What a minibinder needs to bind a Chloroflexota SAP domain

An arginine, one helical turn from a lysine, stands out among the many hydrophobic residues at this site on a SAP domain-containing protein from Chloroflexota.

Target sequence, possibly one domain of the protein: MDFEEFLQHFRSDDLSYALKSLELPTTGNKPDRVSRLVDLEKNGTEVKQILRAFRVDDVKRAAKSVGLI

Starting 78-residue minibinder: MNELSREEKLFILLEKLEKLAEQLKAYLKEHGIDDETKEEIVEEFMDFVEKQFEEIGVDPEVKNIILAFLWLMLLDDD

In silico complex, binder last:
Amino acid sequence: MDFEEFLQHFRSDDLSYALKSLELPTTGNKPDRVSRLVDLEKNGTEVKQILRAFRVDDVKRAAKSVGLI
Amino acid sequence: MNELSREEKLFILLEKLEKLAEQLKAYLKEHGIDDETKEEIVEEFMDFVEKQFEEIGVDPEVKNIILAFLWLMLLDDD
Repeated sequence: MDFEEFLQHFRSDDLSYALKSLELPTTGNKPDRVSRLVDLEKNGTEVKQILRAFRVDDVKRAAKSVGLI
Repeated sequence: MNELSREEKLFILLEKLEKLAEQLKAYLKEHGIDDETKEEIVEEFMDFVEKQFEEIGVDPEVKNIILAFLWLMLLDDD
């Protein structure tokens, strides 16, 4: 499981919330939102900094969905 | 040890770590630990956790996601 795959387990609204927190465009569909966050990670932003832009409950829900918890 | 797959070892470790992280968070909140000391304690805990993942040989991307999640859970004020 990589970071892109993990992001697919978030709701599109959760991705929008995180993008807004990071001052990034929220436009587009879910794949567009995921792609922006993946690009941020590929450009050197640490996963923990990106996940800080989400609410903990949203991250917990995604982690549960992938079977981490 | 060699009787468990890497995935089974990871699942068991995650259950234990989630419970320990919840206990640590509750302890820090109950005792009113200041933010600077809290960060030091959390960093020591996260170093311990990272060493456990390295012993199992967890994929670095999976490791980074789990470490990020545990850190967020510990520092969340909710």

Every structure and every change in binding here comes from computation, not experiment. Each mutant is compared with the parent, the best design so far. Edited residues always belong to the binder, which starts without a reliably modelled position on the target.

1. With phenylalanine 11 to lysine, is binding tightened or loosened? Prediction: tightened, by the look of it. The binder now settles into place, with Lys11 on its first helix just grazing target Gly67. So faint a contact does not explain the gain. This mutant becomes the parent.

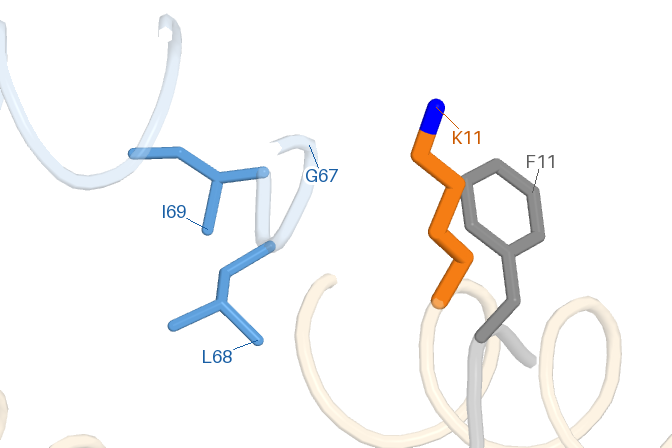
Phenylalanine 11 to lysine near target Gly67, Leu68 and Ile69, with the old side chain gray, the new one orange and target residues blue. In every panel, a dashed line is a polar contact in that particular model; the text goes by what most predictions agree on, which may be fewer bonds.

2. Do isoleucine 65 to threonine and leucine 72 to methionine do anything to binding? Prediction: yes, they weaken it greatly. On the parent's third helix, Ile65 rests against target Phe6, and Leu72 against target Leu51 and Arg52. The mutant has no dependable placement. Polar threonine may suit the aromatic ring poorly, but either edit could be responsible.

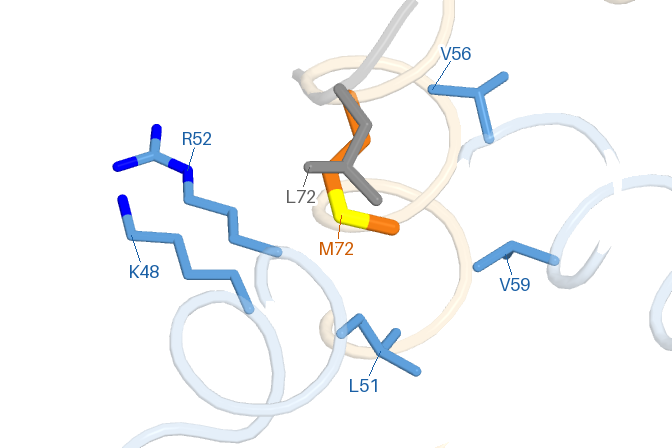
Leucine 72 to methionine near target Leu51, Arg52 and Val56.

3. Is leucine 72 to glutamine, alone, better, worse or equivalent? Prediction: a worse binder. Leucine's packing against target Leu51 and Arg52 gives way to an uncertain binding position. This parent may depend on that hydrophobic contact.

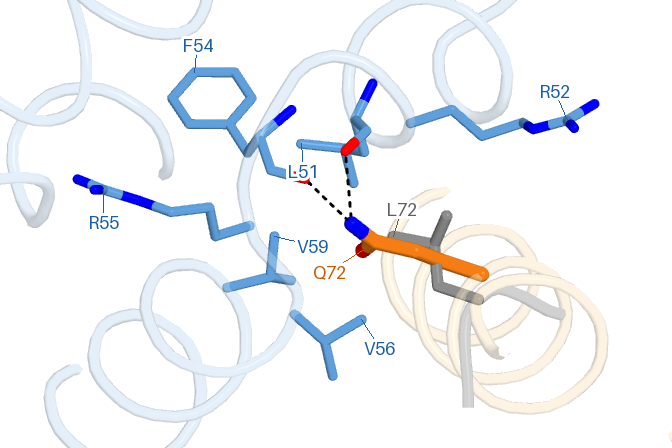
Leucine 72 to glutamine near target Leu51, Arg52 and Phe54.

4. Could lysine 11 to histidine with leucine 72 to glutamate weaken the interaction? Prediction: yes, severely. The parent's contacts with target Gly67, Leu51 and Arg52 have no reliable replacement. Burying a charge beside Leu51 could be costly, though the histidine may also contribute.

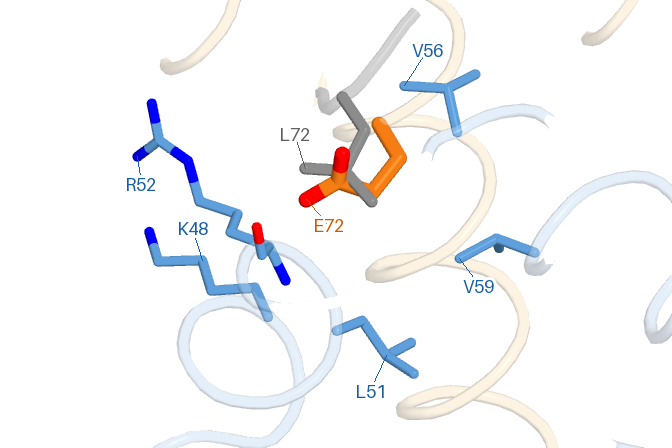
Leucine 72 to glutamate near target Lys48, Leu51 and Arg52.

5. Before ordering glutamate 61 to aspartate with tryptophan 71 to threonine, do they hurt binding? Prediction: no, they are essentially neutral. Asp61 still touches target Asp2, losing both the close like-charge approach and a hydrogen bond to target Phe3's backbone. Trp71 only brushes target Lys48 and Arg52, and Thr71 makes no lasting contact, so the large ring seems dispensable. The parent stays.

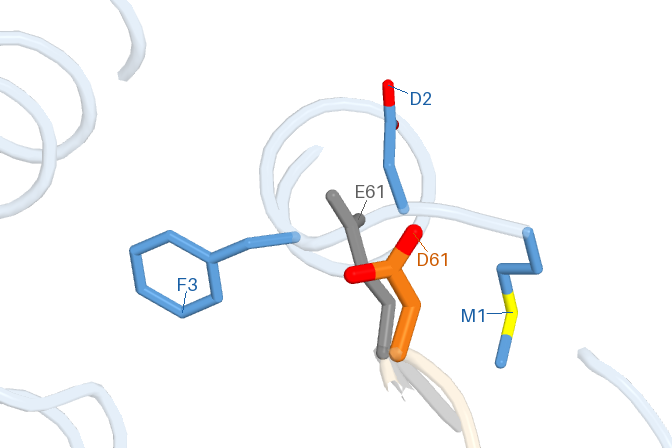
Glutamate 61 to aspartate near target Met1, Asp2 and Phe3.

6. Is binding enhanced by alanine 68 to phenylalanine? Prediction: no, sharply diminished. Ala68, on the third helix, nestles against target Val47, Lys48 and Leu51. With phenylalanine the binder finds no convincing position, probably because the ring has no room.

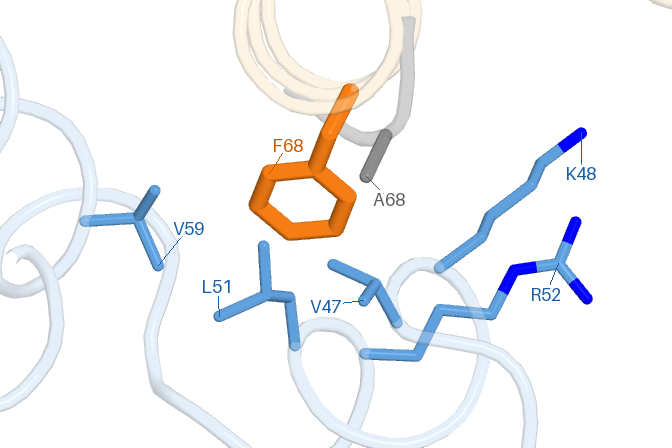
Alanine 68 to phenylalanine near target Val47, Lys48 and Leu51.

7. With aspartate 47 to lysine and tryptophan 71 to aspartate, is binding tightened or loosened? Prediction: tightened. Binder position 47, on the second helix, has no stable target contact either way. Asp71 turns tryptophan's glancing touch into packing on target Lys48 and a salt bridge with target Arg52. Leu72 also shifts from target Leu51 toward Val56 and Val59. Charge pairing plausibly helps, though the edits are not separated. Both carry forward.

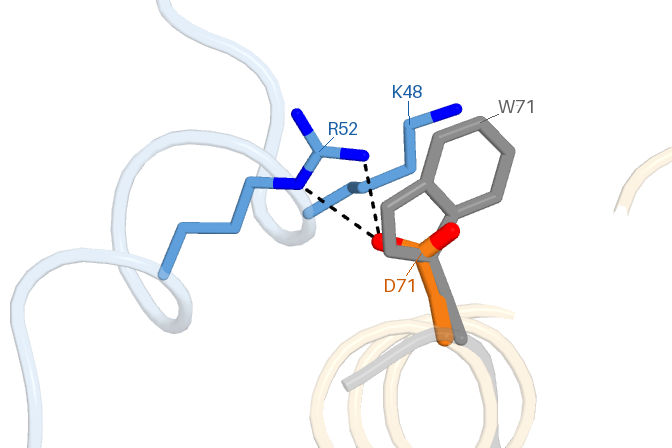
Tryptophan 71 to aspartate near target Lys48 and Arg52.

8. Do alanine 68 to lysine and aspartate 71 to asparagine affect binding? Prediction: yes, they weaken it drastically, leaving no trustworthy placement. Lysine may crowd the spot beside target Val47, Lys48 and Leu51, while asparagine lacks the charge that pairs with target Arg52. Either could account for the loss.

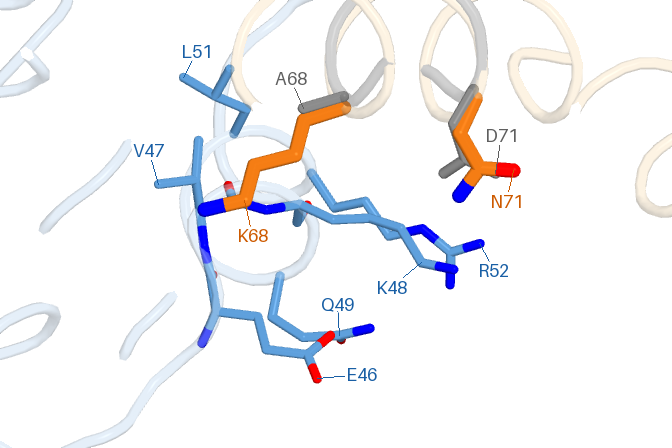
Alanine 68 to lysine and aspartate 71 to asparagine, overlaid on the parent's pose near target Val47, Lys48, Leu51 and Arg52.

9. How does glutamate 61 to serine rate: better, worse or equivalent? Prediction: equivalent. Serine keeps the contact with target Asp2 and removes the like-charge pairing, which apparently costs little. The parent keeps Glu61.

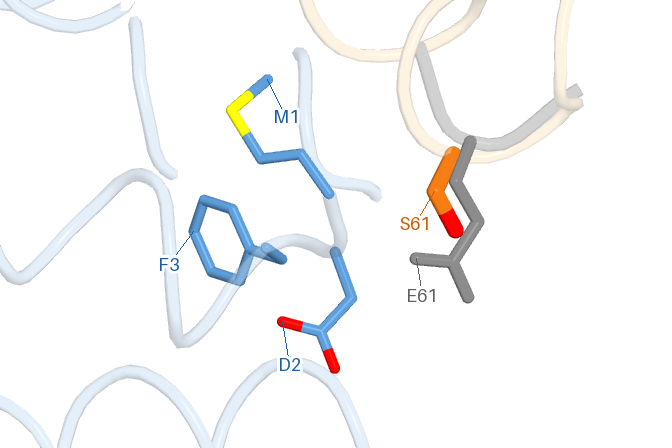
Glutamate 61 to serine near target Met1, Asp2 and Phe3.

10. Could isoleucine 65 to tryptophan with aspartate 76 to methionine weaken the interaction? Prediction: yes, by a wide margin. In the parent, Ile65 fits against target Met1 and Phe6, and loop residue Asp76 meets target Val56. The mutant cannot be placed with confidence. Tryptophan may be too bulky, but its effect is not isolated.

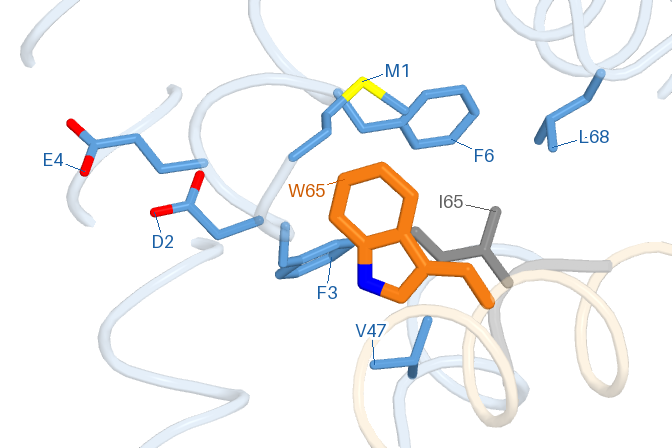
Isoleucine 65 to tryptophan near target Met1, Phe3 and Phe6.

11. Would ordering aspartate 71 to arginine mean giving up some binding? Prediction: yes, binding suffers. The salt bridge with target Arg52 disappears, and Arg71 puts positive charge near target Lys48. Binder Leu14 also loses target Ile69, and Glu18 its salt bridge with target Lys60. This basic patch appears to prefer an acidic partner.

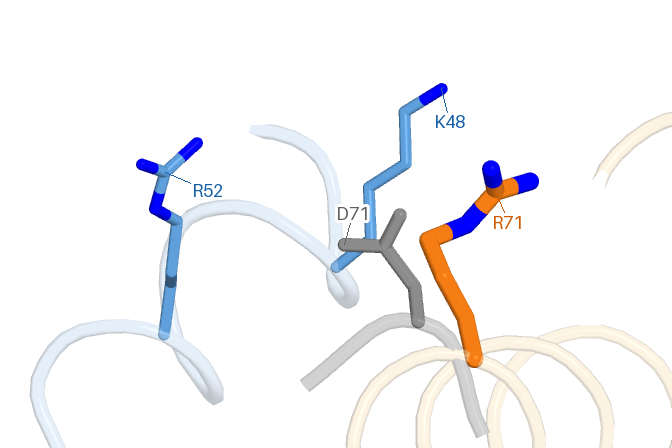
Aspartate 71 to arginine near target Lys48 and Arg52.

12. Is binding enhanced by phenylalanine 69 to valine with aspartate 76 to serine? Prediction: yes, enhanced. Phe69 lies against target Val59 and Lys60, whereas Val69 meets target Phe6 and Val59. Ser76 retains target Val56. Binder Asn64 gains target Val47, Ile65 gains target Asp2, and Glu18 replaces Leu14 against target Ile69 while losing its salt bridge. Smaller side chains may seat the helix better, though the credit cannot be divided. This is the new parent.

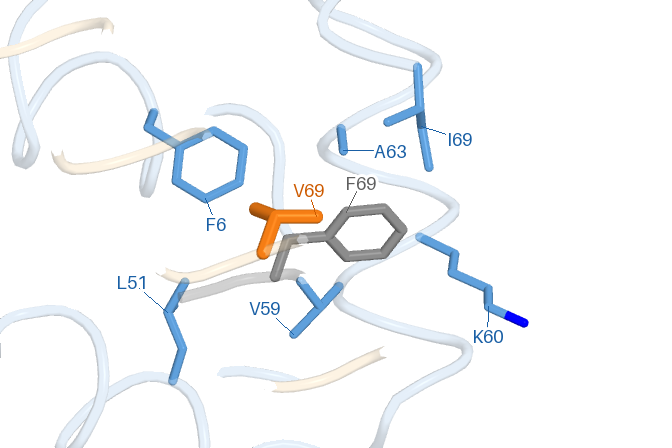
Phenylalanine 69 to valine near target Phe6, Val59, Lys60 and Ala63.

13. With methionine 73 to isoleucine, is binding tightened or loosened? Prediction: seemingly neither. Both third-helix side chains lean on target Lys60, whose hydrocarbon stem may suit either. Binder Ile65 loses target Met1 without evident cost. Met73 stays.

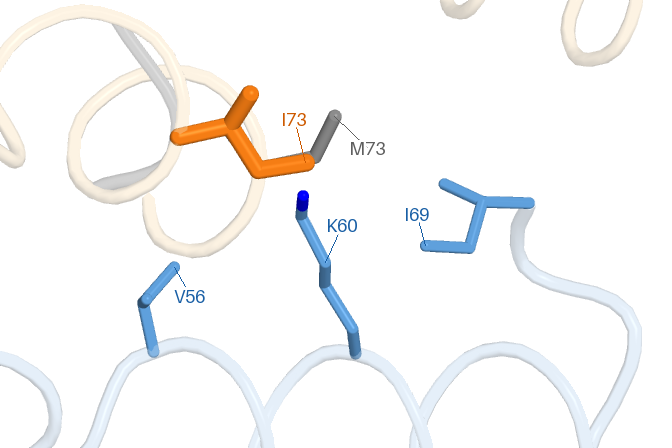
Methionine 73 to isoleucine near target Val56, Lys60 and Ile69.

14. Does glutamate 18 to valine do anything to binding at all? Prediction: not really, it is neutral. Either residue reaches from the first helix to target Ile69, suggesting that this contact needs no charge. The parent is unchanged.

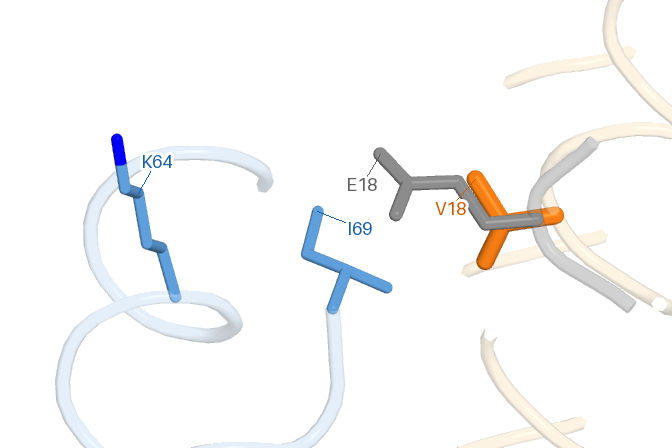
Glutamate 18 to valine near target Lys64 and Ile69.

15. Evaluate lysine 25 to histidine with leucine 72 to glutamine: better, worse or equivalent? Prediction: a better binder. Neither residue at position 25 steadily touches the target. Gln72 gives up leucine's contact with target Arg52, keeps Val56 and Val59, and hydrogen-bonds to target Phe54's backbone. Glutamine hurts in mutant 3, so intervening edits may have positioned its amide to find a partner, although His25 could also matter. Both edits are kept.

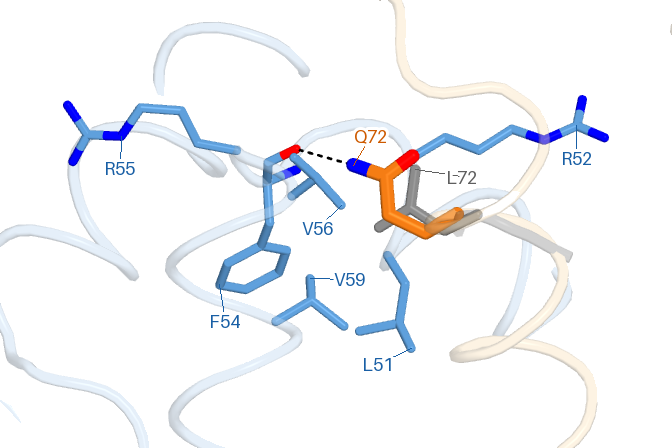
Leucine 72 to glutamine near target Phe54, Val56 and Val59.

16. Could alanine 68 to glycine weaken the interaction? Prediction: unlikely; it should strengthen it. Alanine presses on target Val47, Lys48 and Leu51, while glycine only skims the last two. Glycine usually destabilizes helices, but here removing the methyl may relieve crowding, consistent with the larger residues tried. This mutant becomes the parent.

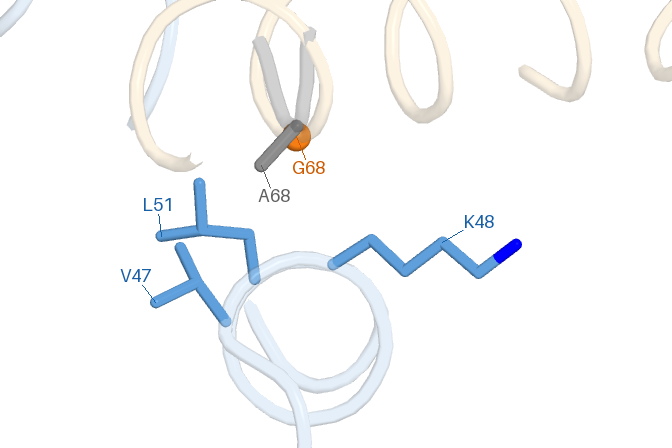
Alanine 68 to glycine near target Val47, Lys48 and Leu51.

17. Before leucine 14 to methionine and valine 62 to threonine go on the order sheet, do they hurt binding? Prediction: no, they are essentially neutral. Leu14's packing on target Leu68 becomes light contact with target Leu68 and Ile69. Thr62 replaces valine's faint touch on target Met1 with a hydrogen bond to its backbone. The effects may be small or may cancel, and neither edit is kept.

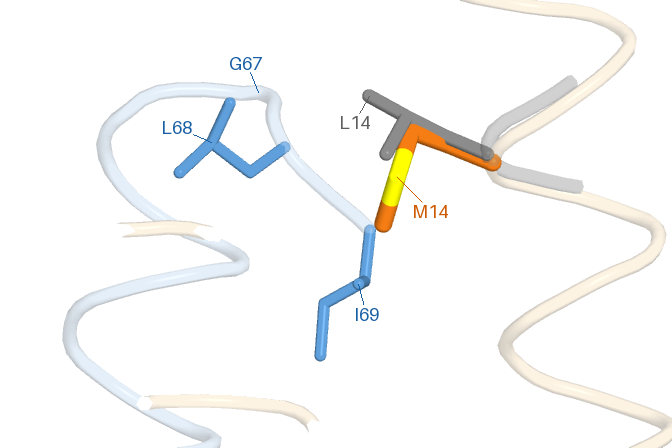
Leucine 14 to methionine near target Gly67, Leu68 and Ile69.

18. Is binding enhanced by glutamate 61 to leucine with methionine 73 to tryptophan? Prediction: no, greatly diminished. Leu61 still meets target Asp2, and Trp73 target Lys60. Gln72 gains a hydrogen bond to target Leu51's backbone, but binder Glu18, Ile65 and Ser76 lose target Ile69, Asp2 and Val56, respectively. Tryptophan may displace the helix, or leucine may suit its acidic neighbor poorly.

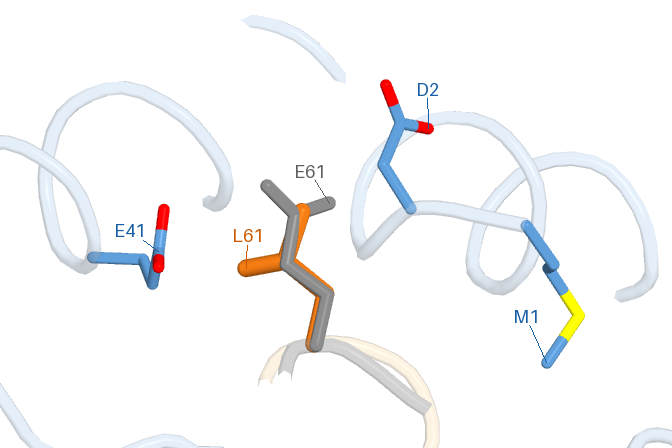
Glutamate 61 to leucine near target Met1, Asp2 and Glu41.

19. With leucine 14 to methionine and glutamate 61 to serine, is binding tightened or loosened? Prediction: apparently neither. Met14 only grazes target Leu68 and Ile69, and Ser61 touches target Asp2 without charge repulsion. Added contacts, from Val62 to target Met1 and from Gln72 to target Leu51 and Arg52, bring no net gain. The parent stands.

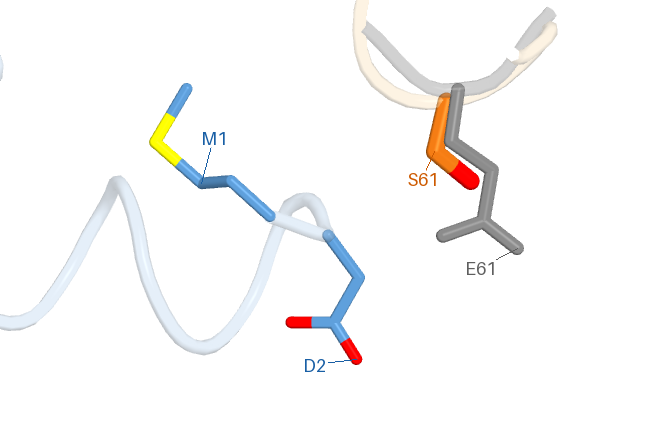
Glutamate 61 to serine near target Met1 and Asp2.

The best design is mutant 16, carrying Lys11, His25, Lys47, Gly68, Val69, Asp71, Gln72 and Ser76. It has a confidently modelled interface and is predicted to bind far better than the start.

Final sequence: MNELSREEKLKILLEKLEKLAEQLHAYLKEHGIDDETKEEIVEEFMKFVEKQFEEIGVDPEVKNIILGVLDQMLLSDD

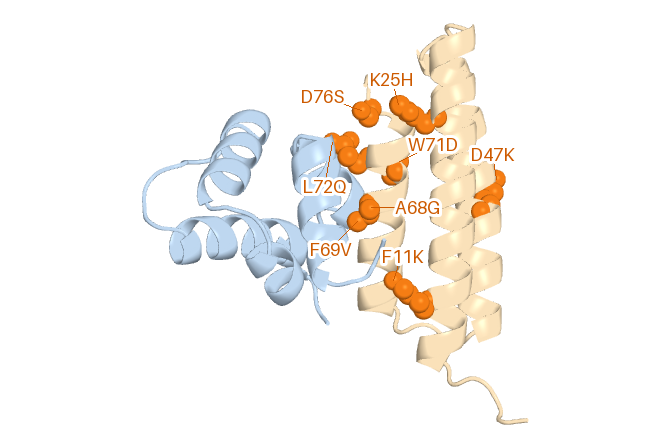
The final complex, with the target pale blue, the binder pale orange and side chains that differ from the start as orange spheres.

For this target, the predictions favor an interface carried by the binder's third helix. Ile65 covers the target's first three residues and Phe6, Val69 fits target Phe6, Val59 and Ala63, and Ile66 meets target Leu68. Alongside these aliphatic residues, position 68 does best as glycine, and position 71 as an aspartate facing target Lys48 and Arg52. Gln72 is favored only in the later design, where it reaches target Phe54's backbone. Binder positions 14, 18, 61 and 73 tolerate some substitution.

The predictions argue against bulk at binder position 68 and positive charge at 71. Threonine or tryptophan at 65, methionine or glutamate at 72, and leucine at 61 or tryptophan at 73 also warrant caution, though each is tested only alongside another edit.